# Side-chain swaps in a minibinder for an E2F/DP winged-helix domain

The target is an E2F/DP family winged-helix DNA-binding domain-containing protein from Pterygota, possibly just one domain of it.

Target sequence: MADNQQSRFEKSLGLLTIRFVSLLQKAKDGVLDLKIAADMLAVRQKRRIYDITNVLEGIGLIEKKSKNSIQWK

Starting binder: EEEEEEEVKTIIKSFLKKFRKIFREFRGFRNNRRALREAKREMKKEVEEIAEKVDPEVVRRMRELAEIFLVVLEILAKNQ

In silico complex, binder last:
Amino acid sequence: MADNQQSRFEKSLGLLTIRFVSLLQKAKDGVLDLKIAADMLAVRQKRRIYDITNVLEGIGLIEKKSKNSIQWK
Amino acid sequence: EEEEEEEVKTIIKSFLKKFRKIFREFRGFRNNRRALREAKREMKKEVEEIAEKVDPEVVRRMRELAEIFLVVLEILAKNQ
Repeated sequence: MADNQQSRFEKSLGLLTIRFVSLLQKAKDGVLDLKIAADMLAVRQKRRIYDITNVLEGIGLIEKKSKNSIQWK
Repeated sequence: EEEEEEEVKTIIKSFLKKFRKIFREFRGFRNNRRALREAKREMKKEVEEIAEKVDPEVVRRMRELAEIFLVVLEILAKNQ
């Protein structure tokens, strides 16, 4: 109940995408650790993070650097 | 169960490949507003064509991926 009250304005996948891209744009050397990103974005399920990275990878904006990290191209 | 999940993954992979084509066309436009409008139009068509062939739950996942894609395009259009 309290969770819905506080997150009424920000439970959209679109907002999560904006925040994720912002983190990636600020990342040193263009490398982002997905564990850190999930913690910073308060994501309950990593699936949303993978959905975002799959889209970005599919269009060529990022590539996998390791199992838990991506690199901005 | 696992075979069905692999089939869904294959469908999603194929759908994601269509994003690359749309992205290339998006970057080919000189007008960001028109580029974004056309990308939205093409994405809507792609979703509708596949929605007739797959489970509604898969369609919902595809719409979520499409939302991510279009938001990314909006970010890129605004940075120009």

Every structure and binding outcome here is a computer prediction, and none has been measured in an experiment.

## F19H, F23L and E67L

In the starting binder, our baseline, F19 rests on target V55, F23 covers target I59 and L61, and E67 hydrogen-bonds to the backbone of target G14. What's the predicted binding verdict on F19H, F23L and E67L?

Prediction: Unfavorable, with much weaker binding, so the baseline stays. H19 makes no steady contact, L23 reaches only target I59, and L67 trades the hydrogen bond for packing on target E10 and L13. Thinner hydrophobic coverage is a plausible cause.

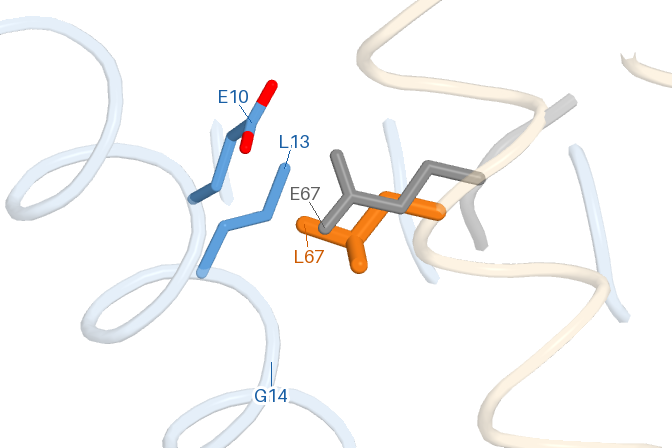
E67L beside target E10, L13 and G14, with the old side chain gray, the new one orange and target residues blue. Only one of the repeated predictions is pictured each time, with dashes for its possible hydrogen bonds; a bond that most other predictions lack is treated as absent in the text.

## E67D, V72W and I75W

Binder E67 bonds to target G14, V72 touches target L56, and I75 meets target I18 and V21. Does the E67D, V72W and I75W variant show enhanced predicted affinity?

Prediction: No, greatly diminished, and it is dropped. W72 spreads across target V21, L56, I59 and L61, but W75 keeps only I18 and D67 disengages. Binder F23 also loses target L61, suggesting that the bulky tryptophans disturb neighboring packing.

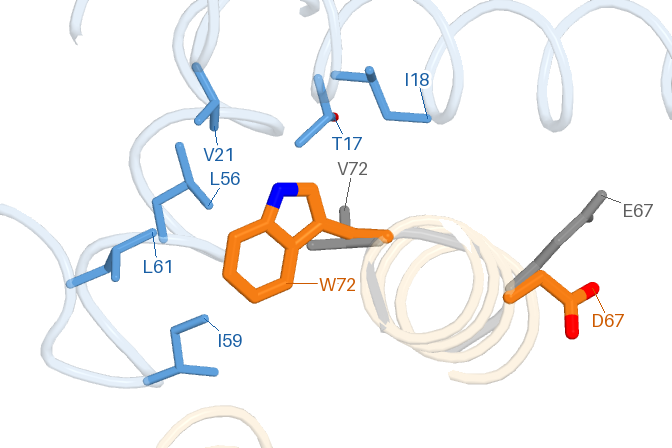
V72W and E67D, with the old binder overlaid on the new pose, near target I18, V21, L56, I59 and L61.

## F19A, R61L and E64N

Binder F19 touches target V55, R61 lies against the similarly positive target R47, and E64 touches target L13 near the similarly negative D51. Do F19A, R61L and E64N confer improved recognition in the model?

Prediction: Yes, recognition improves, and this becomes the baseline. N64 keeps target L13, A19 grazes target I59, and binder L61 only brushes target R47 and D51. Relief of charge repulsion is a likely reason, though no swap is tested alone.

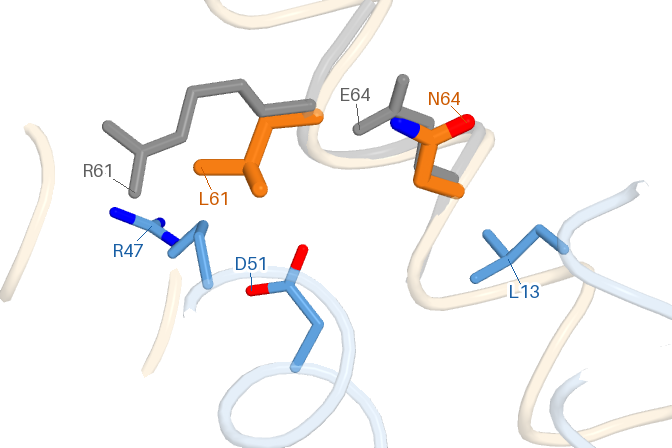
E64N and R61L beside target L13, R47 and D51.

## R20K, R63E and V71T

Binder R20 leans on target I59, R63 has no steady partner, and V71 meets target T17 and I18. With R20K, R63E and V71T, is the binder expected to become less sticky?

Prediction: No, about equally sticky, so the baseline holds. K20 retains target I59, E63 stays unengaged, and T71 adds target G14 to the existing contacts. Lysine and threonine probably preserve enough of the original shapes.

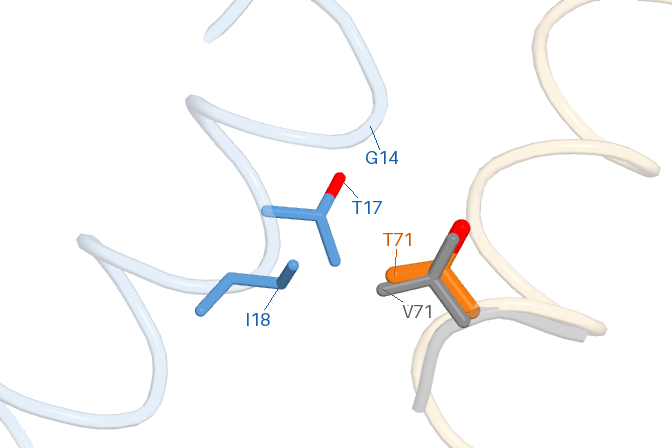
V71T beside target G14, T17 and I18.

## E48K and V71T

Binder E48, on helix 2, has no steady target contact, while V71 touches target T17 and I18. Is computed binding increased, decreased or unchanged by E48K and V71T?

Prediction: Essentially unchanged, and neither swap is kept. K48 finds no partner, and T71 again adds target G14. Threonine branches like valine, which may explain why it fits.

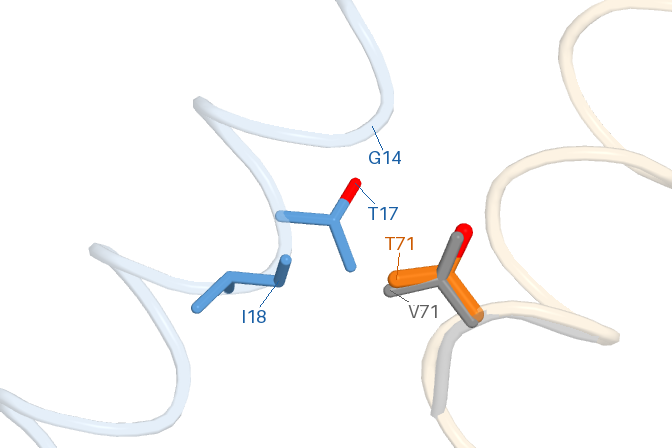
The V71T swap against target G14, T17 and I18.

## E67T, I68V and V71T

On binder helix 3, E67 touches target L13 and bonds to G14, I68 sits among target L13, D51, I52 and V55, and V71 meets target T17 and I18. Would E67T, I68V and V71T improve our predicted hit?

Prediction: No, it's a lateral change, and the baseline stays. T67 shifts to target E10, V68 loses target D51, and T71 adds target G14. Binder N64 gains a hydrogen bond to target Q6 and contact with F9. Gains and losses may cancel.

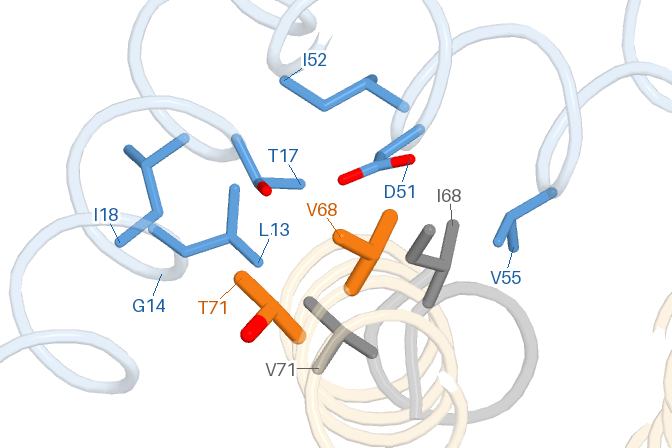
I68V and V71T among target L13, G14, T17, I18, D51, I52 and V55.

## F23W and V71Q

Binder F23 spans target I59 and L61, and V71 rests on target T17 and I18. What's the modelled binding verdict on F23W and V71Q?

Prediction: Unfavorable, with weaker binding, so both are discarded. W23 keeps target L61 but loses I59, while Q71 touches target G14, T17 and I18. The larger ring may fit poorly, or the longer polar glutamine may be costly to bury.

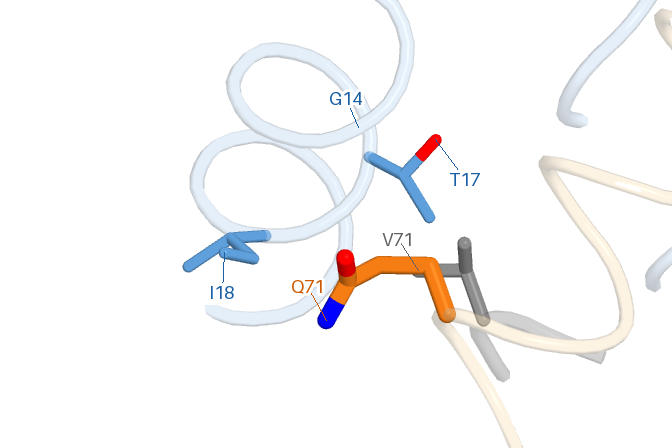
V71Q beside target G14, T17 and I18.

## E1S and E67T

Binder E1, at the chain's tip, has no steady partner, while E67 contacts target L13 and the G14 backbone. Does the E1S and E67T variant show enhanced computed affinity?

Prediction: Yes, enhanced, making this the baseline. S1 stays unengaged and T67 settles on target E10. Binder N64 again bonds to target Q6 and meets F9, and binder R60 also reaches Q6. This rearrangement plausibly helps, though a contribution from E1S cannot be excluded.

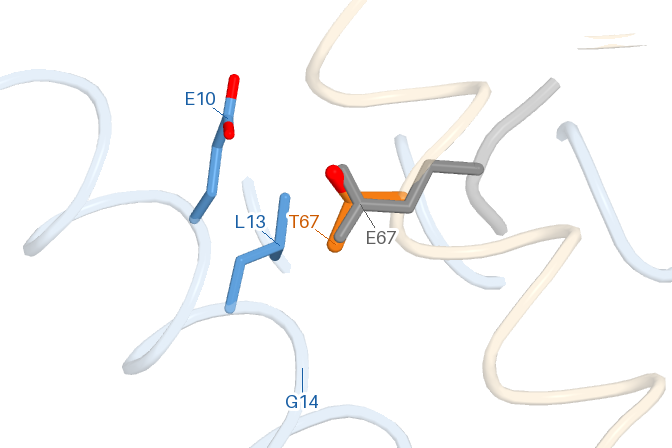
E67T beside target E10, L13 and G14.

## I68V and V71T

Binder I68 contacts target L13, D51, I52 and V55, and V71 contacts target T17 and I18. Do I68V and V71T improve predicted recognition?

Prediction: No, recognition is about the same, and the baseline holds. V68 gives up target D51 while T71 adds target G14. The hydrophobic partners all remain, probably explaining the tolerance.

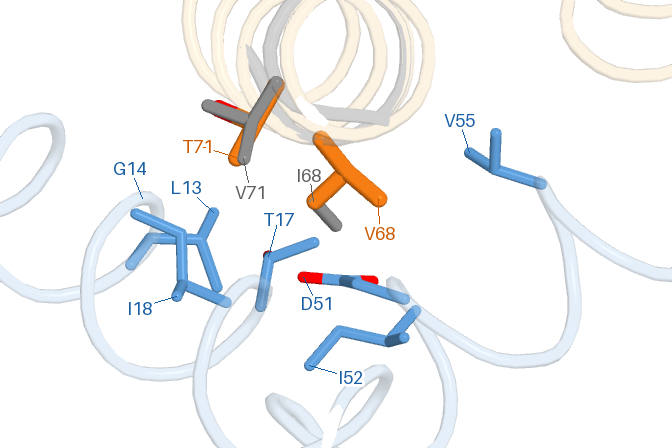
I68V and V71T against target L13, G14, T17, I18, D51, I52 and V55.

## L61E and R63S

Binder L61 only brushes target R47 and D51, and R63 grazes target Q6 and E10. With L61E and R63S, does the modelled binder become less sticky?

Prediction: No, about equally sticky, and neither is adopted. E61 forms a salt bridge with target R47, and S63 hydrogen-bonds to target E10. Such polar bonds may barely repay the cost of displacing water.

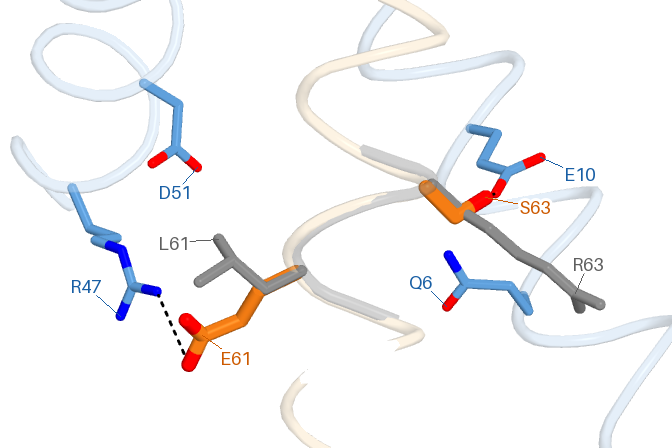
R63S and L61E beside target Q6, E10, R47 and D51.

## F23E and I68V

Binder F23 covers target I59 and L61, while I68 nestles among target L13, D51, I52 and V55. How would you classify predicted binding after F23E and I68V: increased, decreased or unchanged?

Prediction: Decreased, so the baseline stays. E23 scarcely reaches target I59 and V68 loses target D51, although binder L76 picks up target L61. Since I68V is tolerated in earlier variants, the likelier culprit is a charge facing a hydrophobic patch.

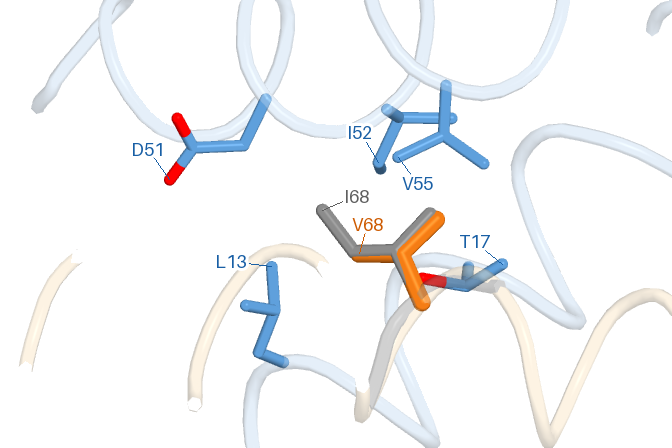
I68V among target L13, T17, D51, I52 and V55.

## F23Y and L65P

Binder F23 lies on target I59 and L61, and L65 on target D51 and V55. Would F23Y and L65P be expected to improve our hit?

Prediction: No, a setback, and both are dropped. Y23 keeps only target I59, and P65 hardly touches target V55. Binder R60 and N64 lose target Q6, and binder F69 loses V55, perhaps because proline distorts helix 3.

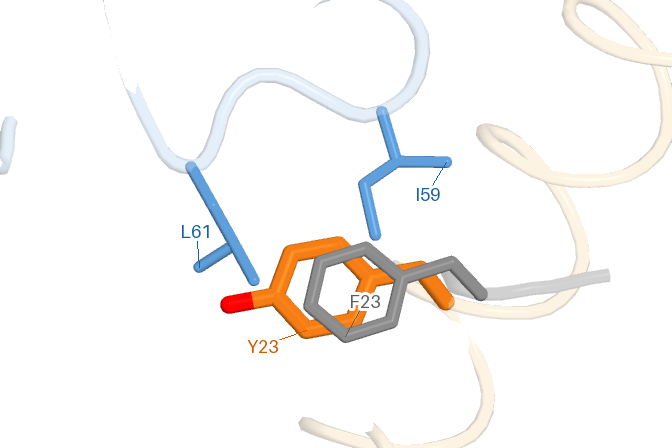
F23Y beside target I59 and L61.

## L65R and F69I

Binder L65 meets target D51 and V55, and F69 covers target V55 and I59. What's the computed binding verdict on L65R and F69I?

Prediction: Unfavorable, with far weaker binding, so the baseline holds. R65 touches only target V55, forming no salt bridge with D51. I69 keeps both partners, but binder I68 loses target D51 and binder V72 loses target L56. Added charge and reduced bulk may loosen the central packing.

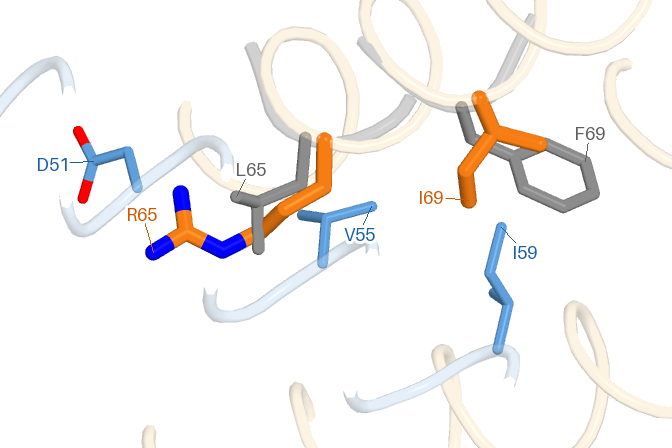
F69I and L65R beside target D51, V55 and I59.

## A19Y, F23Y and L61E

Binder A19 grazes target I59, F23 spans target I59 and L61, and the binder's own L61 brushes target R47 and D51. Does the A19Y, F23Y and L61E variant show enhanced predicted affinity?

Prediction: No, sharply diminished, and it is discarded. Y19 reaches target V55, Y23 loses target L61, and E61 pairs with target R47 but approaches the negative D51. Given the earlier tolerance of L61E, the tyrosines' bulk and hydroxyls seem the likelier problem.

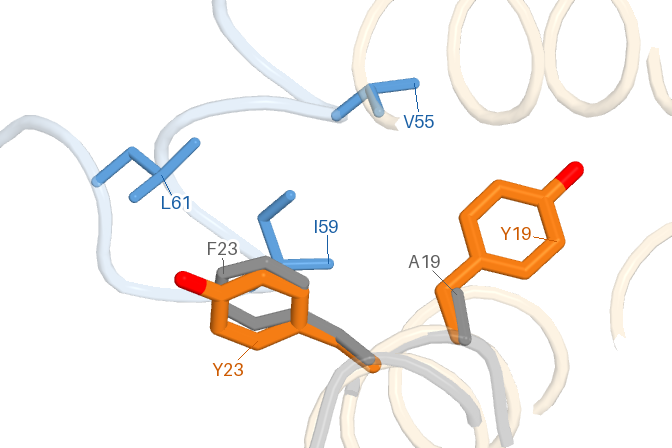
F23Y and A19Y beside target V55, I59 and L61.

## F69H and V71F

Binder F69 rests on target V55 and I59, and V71 on target T17 and I18. Do F69H and V71F improve modelled recognition?

Prediction: No, recognition worsens greatly, and the baseline stays. H69 loses target I59, F71 exchanges target T17 for G14, and binder F23 loses target L61. Histidine may be too polar here, or phenylalanine too large at binder position 71.

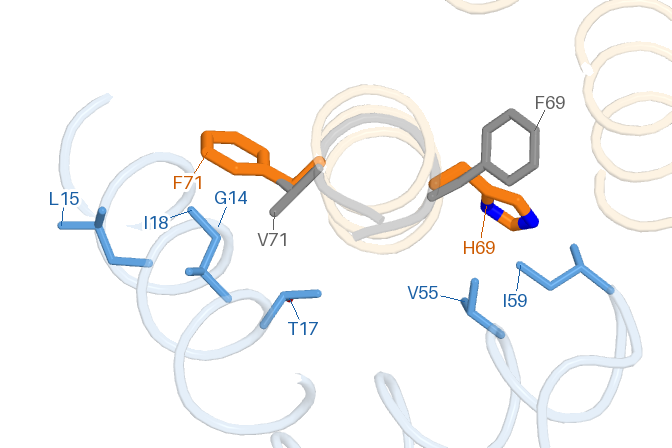
V71F and F69H near target G14, T17, I18, V55 and I59.

## R20Y, N64M and L76V

Binder R20 touches target I59, N64 bonds to target Q6 while contacting F9 and L13, and L76 grazes target L61. Is predicted binding increased, decreased or unchanged by R20Y, N64M and L76V?

Prediction: Decreased, so none is kept. Y20 and V76 retain their predecessors' contacts. M64 adds target D51 but loses the Q6 bond, while binder R60 leaves Q6 and binder F69 leaves target V55. These losses may explain the decline.

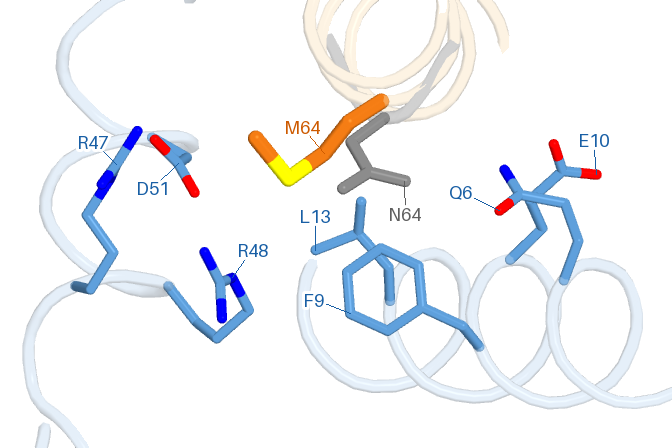
N64M among target Q6, F9, L13 and D51.

## What the predictions favor

The best design carries F19A, R61L, E64N, E1S and E67T, and is predicted to bind far better than the start.

Final binder: SEEEEEEVKTIIKSFLKKARKIFREFRGFRNNRRALREAKREMKKEVEEIAEKVDPEVVRLMRNLATIFLVVLEILAKNQ

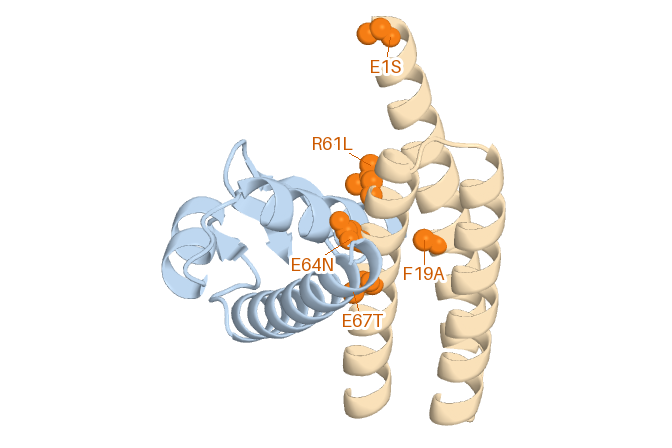
The final complex, with the target pale blue, the binder pale orange and side chains that differ from the start as orange spheres.

The predictions favor a hydrophobic face on binder helix 3. There L65, I68, F69 and V72 cover target L13, I52, V55, L56 and I59, while binder V71 and I75 meet target T17, I18 and V21. From helix 1, binder L16 meets target V55, R20 meets target I59, and F23 bridges target I59 and L61. Compact branched side chains suit binder positions 68 and 71, which tolerate valine and threonine respectively.

Near target Q6, F9 and E10, the models favor small, neutral polar residues, namely binder N64 and T67. Binder position 61 accepts leucine or glutamate, with no evident reward for a salt bridge.

Because the swaps come in groups, individual lessons remain inferences. The predictions argue against like charges facing target R47 and D51, and, on the binder, against replacing F23 or F69, proline or arginine at 65, and large rings at 19, 71, 72 or 75.